# Design review: a minibinder against an Ekhidna response regulator receiver domain

The binder covered a patch made of a helix and neighbouring loops on a response regulator receiver domain-containing protein from Ekhidna. Two adjacent phenylalanines sat at the start of that helix, with polar, charged and aliphatic side chains nearby. All structures and binding outcomes here were computed, and none was measured in an assay.

Target sequence: MKRILIADDSFFQRKILGDIVDELGHKYEAVSSGEEMLEKLDDSFDCIFLDLLMGGMSGIEALKELKKRNNSVPVIVITADVQKARREESLELGAAGFMNKVVSKDELERILNDVLSQAK

Starting minibinder, 84 residues: SDEEIAREVAKEFAYLAARIQDLPKKLRRKQLKRLRRLRRALAAGRLEQVYVEGEYFTIDVARLYVEVMQEWERNGRKGRPGDQ

Structure prediction before any mutation:
Amino acid sequence: MKRILIADDSFFQRKILGDIVDELGHKYEAVSSGEEMLEKLDDSFDCIFLDLLMGGMSGIEALKELKKRNNSVPVIVITADVQKARREESLELGAAGFMNKVVSKDELERILNDVLSQAK
Amino acid sequence: SDEEIAREVAKEFAYLAARIQDLPKKLRRKQLKRLRRLRRALAAGRLEQVYVEGEYFTIDVARLYVEVMQEWERNGRKGRPGDQ
């Protein structure tokens, strides 16, 4: 059982992701901003699901702040932003995975398991 | 609670409406029609019924959100707090 922090400003996206996390047998907390994500993050989380297109602090700015803090919790970016440059930027900033919305359970499970196995 | 869920749904529709207003006229018309259809579906049922049907309703709103945000990004980011 793992603990996931979900940062996405859409209620329906948080619900979809949360339902998938529950179905996979994991726990989660969901926040609606990058600022709230940074406030809530601690060593008890095993993974972060991070949206790039949020109001307030953007997901790219959140990734920069995580890197500045030497964050060890793996980040999977899950976003509507399909630009190739955005994917490359996320990976350069330390994202462990990248997915496009809308997610499927099978795809998210595969990427999450891959990311969690690397963190061992 | 039903009241908390209704509040979150209203926030989502208001957020989407704001992003739709920033789109070019043709795209604005398209996405506003979809938003109104989803609002009418919500108003026609109790909120509990919407959640019982929730996979499809939630997926439909999520798909509208994704399309609107992609279109908004491609056409500028007017009116979004924190985009600098």
């Amino acid at each position: 059982m793992k603990r996931i922090l979900i940062a996405d400003d859409s209620f329906f996206q948080r619900k979809i992701l949360g339902d998938i996390v529950d179905e996979l047998g994991h726990k989660y907390e969901a926040v609606s901003s990058g600022e709230e994500m940074l406030e809530k993050l601690d060593d008890s989380f095993d993974c972060i699901f991070l949206d790039l297109l949020m109001g307030g602090m953007s997901g790219i700015e959140a990734l920069k702040e995580l890197k500045k803090r030497n964050n060890s919790v793996p980040v999977i970016v899950i976003t509507a932003d399909v630009q190739k440059a955005r994917r490359e930027e996320s990976l350069e900033l330390g994202a462990a995975g990248f997915m496009n919305k809308v997610v499927s359970k099978d795809e998210l499970e595969r990427i999450l398991n891959d990311v969690l196995s690397q963190a061992k | 609670s039903d009241e908390e869920i209704a509040r979150e749904v209203a926030k989502e529709f208001a957020y989407l409406a704001a992003r739709i207003q920033d789109l070019p006229k043709k795209l604005r018309r398209k996405q506003l029609k979809r938003l109104r259809r989803l609002r009418r579906a919500l108003a026609a049922g109790r909120l509990e019924q919407v959640y019982v049907e929730g996979e499809y309703f939630t997926i439909d709103v999520a798909r509208l959100y994704v399309e609107v945000m992609q279109e908004w990004e491609r056409n500028g980011r007017k009116g979004r707090p924190g985009d600098q």

The binder met the target through helices 1 and 3. Each design was made from, and compared with, the best one so far, called the template. Target residues are labelled as such, and all others belong to the binder.

## 1. E8->Q

Introducing E8->Q into the binder greatly decreased its predicted affinity. In helix 1, E8 had rested against target F11 and formed a salt bridge with target R14. Removing the charge may have cost this template an important attraction, but the variant could not be placed reliably enough to tell.

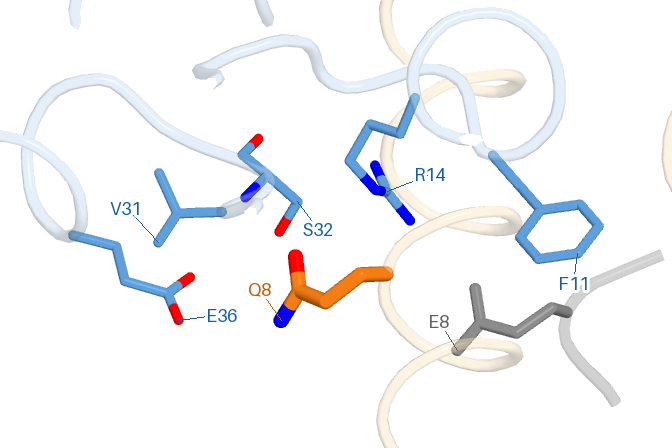
E8->Q overlaid on the template pose near target F11 and R14, with the old side chain gray, the new one orange and target residues blue. The close-ups each come from a single predicted structure, whose polar contacts are dashed; the text follows the consensus of the predictions, so the two can differ.

## 2. E12->Y + A62->N + Y65->L

For E12->Y + A62->N + Y65->L, the computed call was far worse. E12 had hydrogen-bonded to target S10 and the target F11 backbone, the A62 backbone to target Q13, and Y65 to target D9. Tyrosine may have been too bulky at position 12, and leucine lacked a hydroxyl, but no dependable pose emerged.

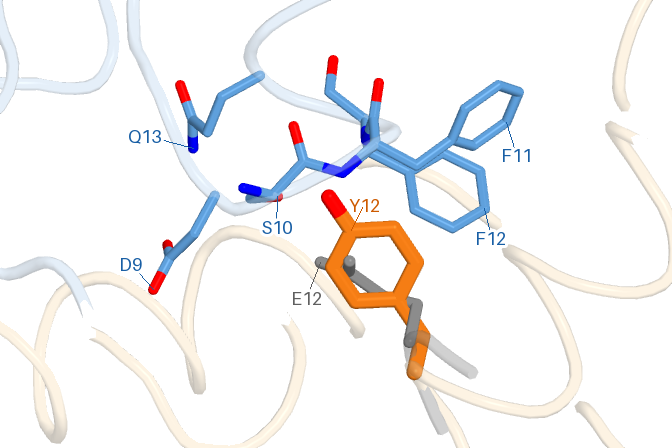
E12->Y overlaid on the template pose near target S10, F11 and F12.

## 3. A62->H + R63->L + Y65->R

When A62->H + R63->L + Y65->R was introduced into the template, predicted binding was greatly weakened. In helix 3, A62 and Y65 had both met target Q13, while R63 only grazed target V102. Crowding by histidine or loss of the tyrosine contacts was plausible, though the new arrangement remained uncertain.

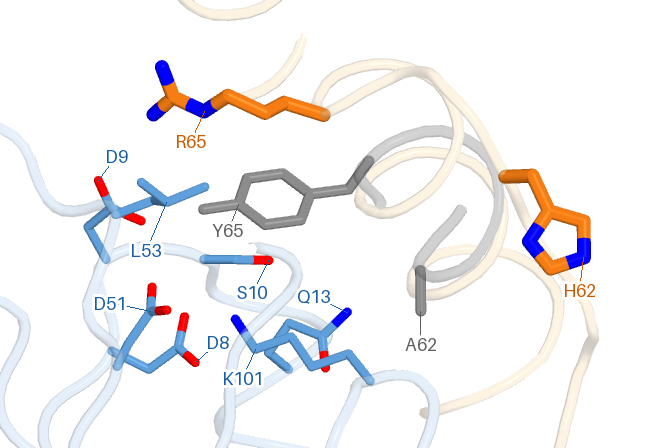
Y65->R + A62->H overlaid on the template pose near target D9, Q13 and K101.

## 4. E12->I + F57->S + Y65->K

With E12->I + F57->S + Y65->K in place, modelled binding was far weaker than for the template. Isoleucine could not make the side-chain hydrogen bonds of E12, and serine offered little to replace the F57 ring against target F12. Without a trustworthy pose, both explanations remained inferences.

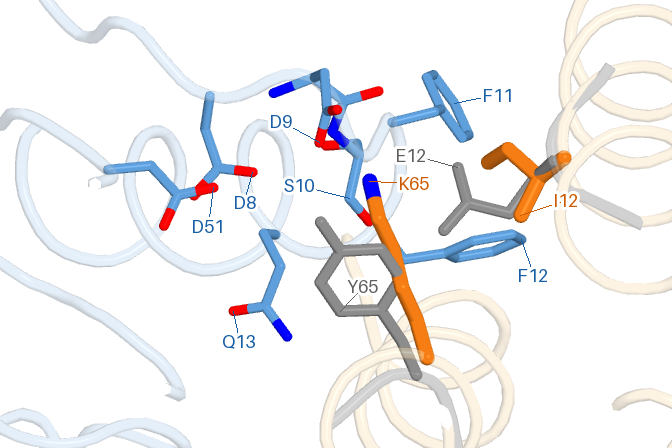
Y65->K + E12->I overlaid on the template pose near target D9, S10 and F12.

## 5. E12->L + F57->Y

Introducing E12->L + F57->Y sharply decreased predicted affinity, and the binder again had no reliable placement. Position 57 stayed aromatic, so suspicion fell on the loss of hydrogen bonding at position 12, although that mutation was not tested alone.

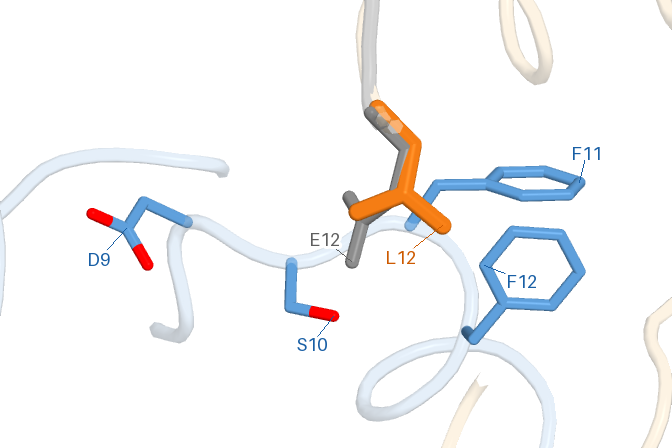
E12->L overlaid on the template pose near target S10, F11 and F12.

## 6. Y51->E + G82->H

The computed call on Y51->E + G82->H was no real difference. Y51 had lain against target F11 and K15, whereas glutamate only brushed that lysine. Loop position 82 made no lasting contact in either form. Y65 and Q70 also lost hydrogen bonds, so the contacts did not explain the even result. The starting design remained the template.

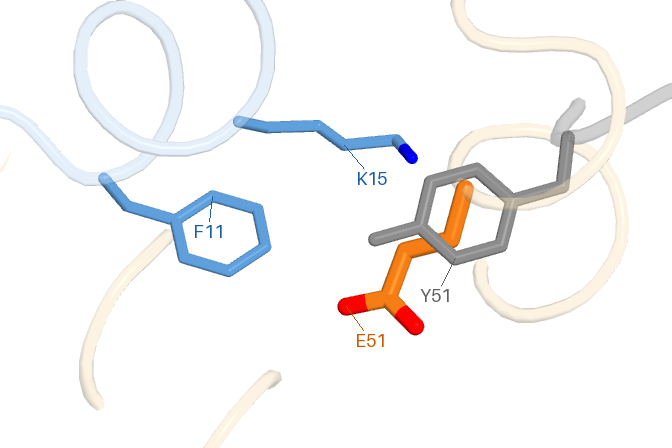
Y51->E beside target F11 and K15.

## 7. E12->D + Y15->K

When E12->D + Y15->K was introduced, predicted binding improved, and this design became the template. The shorter aspartate kept the hydrogen bond to target S10 and bonded to the backbones of both target F11 and F12. A carboxylate suits such a site because backbone NH groups lie exposed at the start of a helix. Binder K15 replaced the tyrosine's hydrogen bond to target D9 with a salt bridge and a bond to its backbone. Either mutation could have outweighed the contact lost between Q70 and target A80.

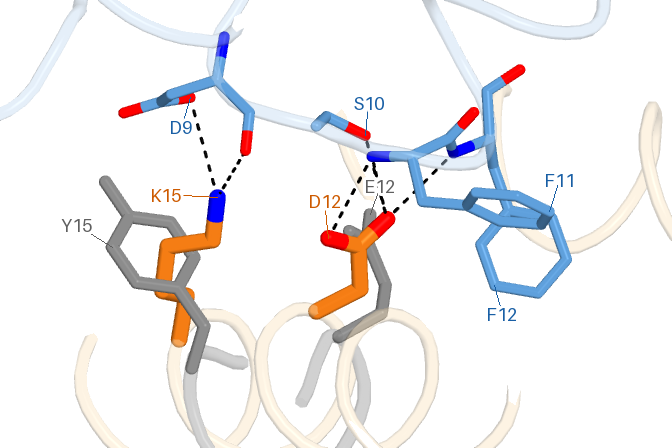
E12->D + Y15->K beside target D9, S10, F11 and F12.

## 8. V9->I

With V9->I in place, predicted binding was about the same as for the template. Both side chains sat against target F11 and F12, so the extra carbon apparently added little. Valine was retained.

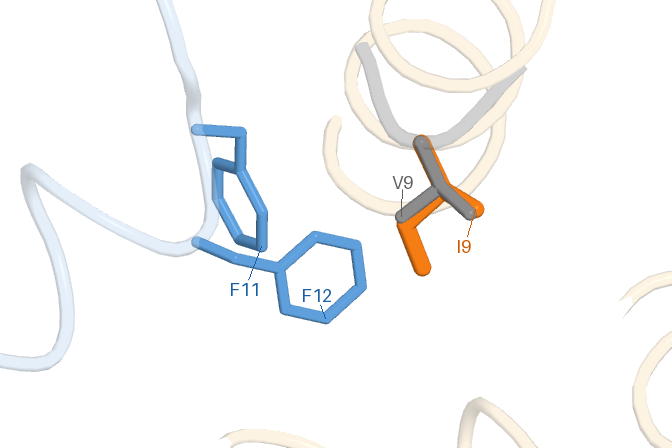
V9->I beside target F11 and F12.

## 9. K15->N + Y51->I + R77->G

Introducing K15->N + Y51->I + R77->G greatly increased predicted affinity, and all three were carried forward. In this template Y51 had only skimmed the surface, but isoleucine nestled against target F11, F12 and K15. N15 gave up the bonds to target D9, and loop position 77 stayed out of steady contact. Better hydrophobic packing at 51 was the likeliest cause, though no design isolated it.

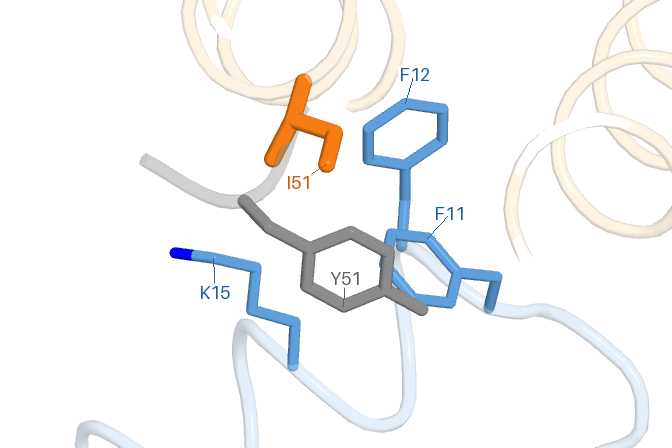
Y51->I beside target F11, F12 and K15, with the old binder overlaid on the new pose.

## 10. K11->L + G54->Q

For K11->L + G54->Q, the computed call was far worse. Neither original residue had a persistent contact, and L11 gained none. Q54 reached target F12, but the binder shifted, parting I51 from target F11 and Q70 from target V82 while gaining contacts with target K101 and L53. The added bulk at 54 may have displaced a better arrangement.

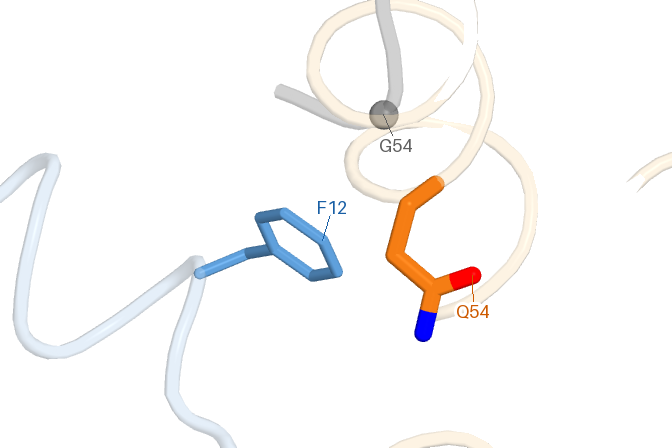
G54->Q beside target F12.

## 11. R19->Y + T58->L + V66->D

When R19->Y + T58->L + V66->D was introduced, modelled binding was greatly weakened. Position 58 kept target F12 but exchanged target I16 for Q13, and position 66 moved from target K101 to V82. Position 19 remained unengaged. Placing a carboxylate against a nonpolar valine was probably costly, and the altered packing at 58 may have contributed.

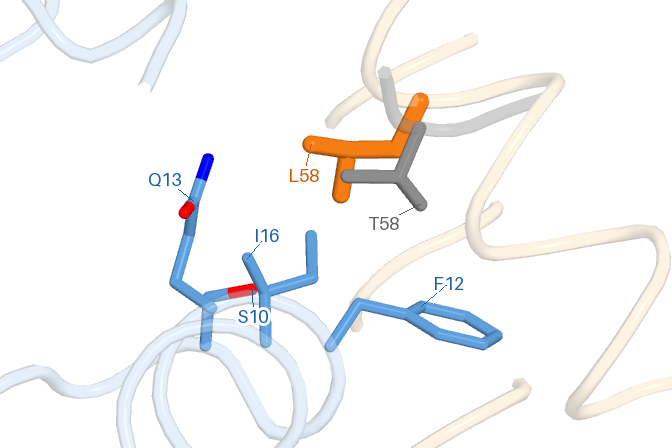
T58->L beside target F12, Q13 and I16.

## 12. E55->Y

With E55->Y in place, predicted binding was stronger than for the template, and the mutation was kept. Glutamate had made no stable contact. Tyrosine lay against target F12, Q13, I16 and V102, hydrogen-bonded to the target V103 backbone, and used its own backbone to bond to target Q13. The pose shifted, bringing V50, I51 and Y56 onto target F12, I16 and V102, respectively. A broad ring with a polar tip appeared to suit this largely nonpolar patch.

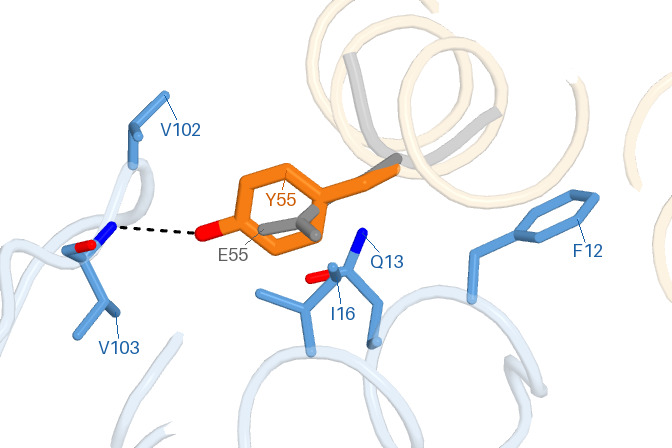
E55->Y beside target F12, Q13, I16, V102 and V103, with the old binder overlaid on the new pose.

## 13. L16->Y

Introducing L16->Y decreased predicted affinity. This helix 1 position traded a glancing contact with target F12 for one with target S10. R19 gained a salt bridge with target D9 and R63 a bond to the target A80 backbone, but I51 left target F11. The lost packing may have mattered more than the polar gains.

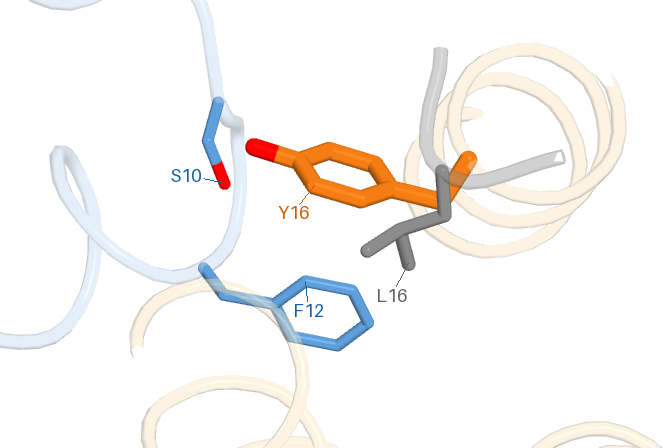
L16->Y beside target S10 and F12.

## 14. F13->L + Y55->K + R63->K

The computed call on F13->L + Y55->K + R63->K was far worse. L13 lost the phenylalanine's contact with target F12, and K55 kept only target I16 among the tyrosine's partners. K63 let go of target A80 and K101, and the binder shifted. Removing aromatic packing around target F12 was a likely contributor.

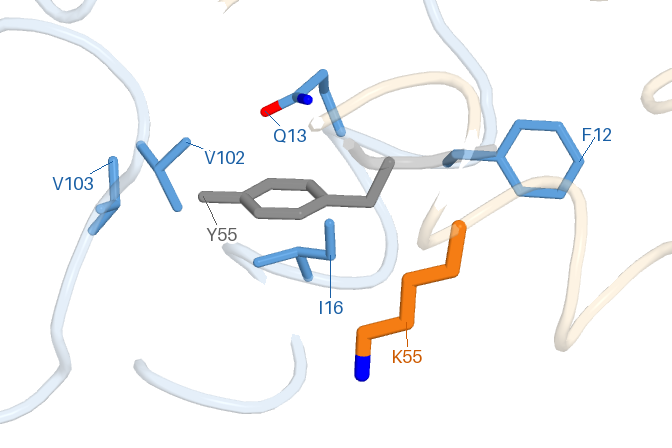
Y55->K beside target F12, Q13, I16 and V102.

## 15. V9->I + D22->E + I59->L

When V9->I + D22->E + I59->L was introduced, predicted binding was weakened. Position 9 kept its partners, and position 22 had no steady ones. Position 59 retained target K101 but swapped target V102 for Q13, while Y55 lost its bond to target V103. Since V9->I had been neutral earlier, the changed branching at 59 seemed the likelier cause.

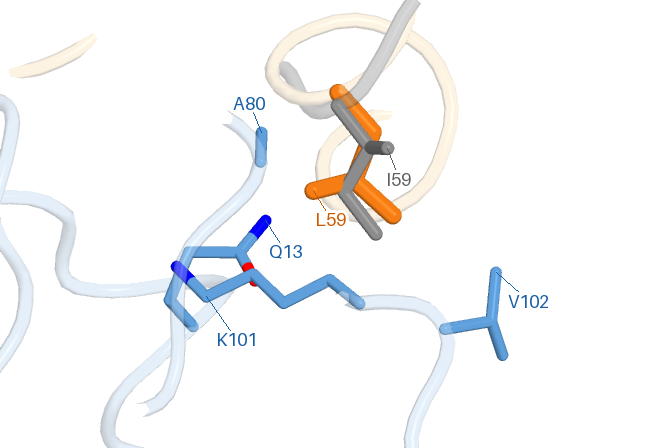
I59->L beside target Q13, K101 and V102.

## 16. E8->Q + N15->K + A62->T

With E8->Q + N15->K + A62->T in place, modelled binding was stronger, and this design became the template. Q8 stayed against target F11 and held target R14 by a hydrogen bond instead of a salt bridge. Binder K15 restored the salt bridge to target D9 and bonded to the target L53 backbone. Where alanine had hardly made contact, T62 hydrogen-bonded to target Q13 and pressed against target K101 and V102. As the pose shifted, Y55 reached target K15 and hydrogen-bonded to target D19.

E8->Q alone had been very damaging in design 1. The other contacts now present may have made that charge dispensable.

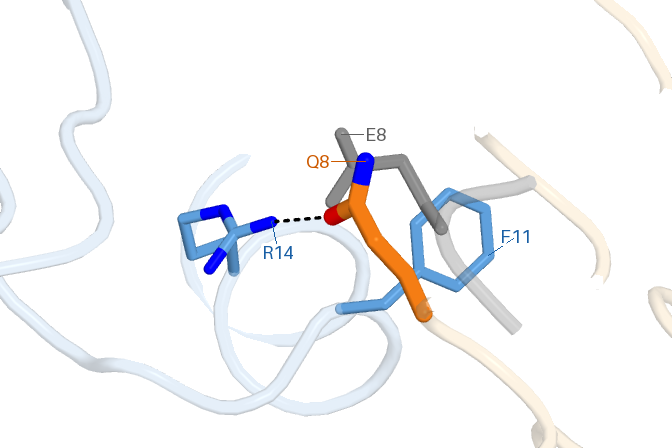
E8->Q beside target F11 and R14.

## 17. Q8->E + Y55->H + T58->V

Introducing Q8->E + Y55->H + T58->V greatly decreased predicted affinity, although E8 regained its salt bridge with target R14. Histidine kept target I16 and bonded to target Q13 but lost target F12, K15 and D19. V58 retained target F12 while losing target Q13 and I16. In the shifted pose, binder K15 lost its salt bridge and T62 its hydrogen bond. Reduced coverage of the target helix probably outweighed the restored charge pair.

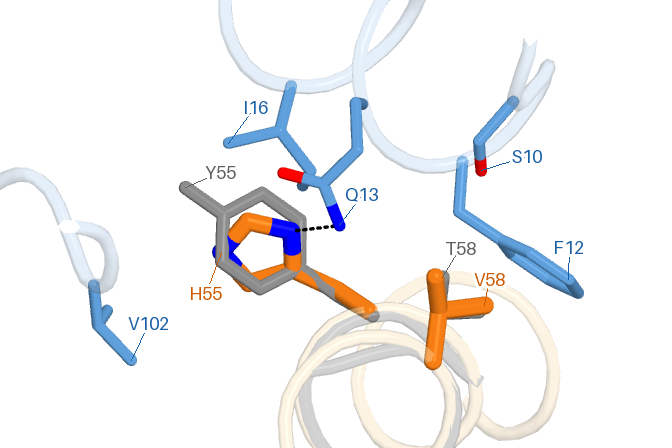
Y55->H + T58->V beside target F12, Q13 and I16, with the old binder overlaid on the new pose.

## The preferred interface

Design 16 was the best overall, with a confidently modelled interface and far stronger predicted binding than the start. It carried E8->Q + E12->D + Y15->K + Y51->I + E55->Y + A62->T + R77->G.

Final sequence: SDEEIARQVAKDFAKLAARIQDLPKKLRRKQLKRLRRLRRALAAGRLEQVIVEGYYFTIDVTRLYVEVMQEWERNGGKGRPGDQ

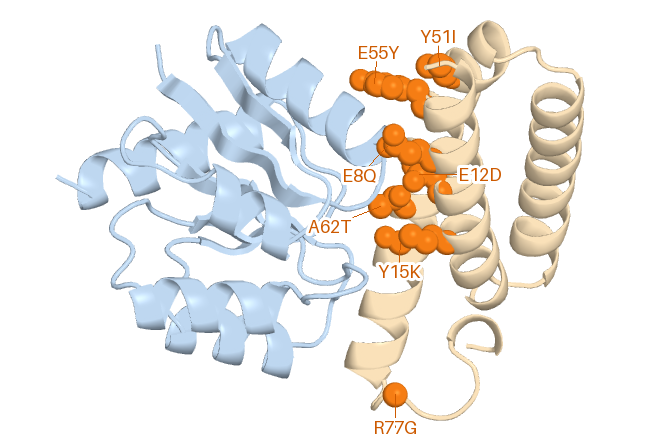
The final complex, with the target pale blue, the binder pale orange and side chains differing from the start as orange spheres.

The predictions favored surrounding target F11 and F12 with nonpolar side chains, supplied by I5, V9, F13, I51 and Y55. Tyrosine at 55 had the clearest individual support and, with T58 and I59, also covered target I16. Farther along helix 3, Y65, V66, M69 and Q70 covered the target loop at A80 and V82.

Among polar positions, the predictions favored a short carboxylate at 12 to cap the target helix, and threonines at 58 and 62 beside target Q13. Lysine at 15 complemented target D9, though one improved design did without it. Position 8 paired with target R14, requiring glutamate in the starting context but accepting glutamine in the final one.

Designs were predicted to fare worse with hydrophobic or aromatic residues at 12, tyrosine at 16, glutamine at 54, lysine or histidine at 55, aliphatic replacements at 58, leucine at 59, replacements for Y65, or aspartate at 66. Most of these came in combinations, so they were cautions rather than isolated effects. In designs 13 and 17, the predictions favored the template's packing over a variant that gained a salt bridge but loosened its hold on the target phenylalanines.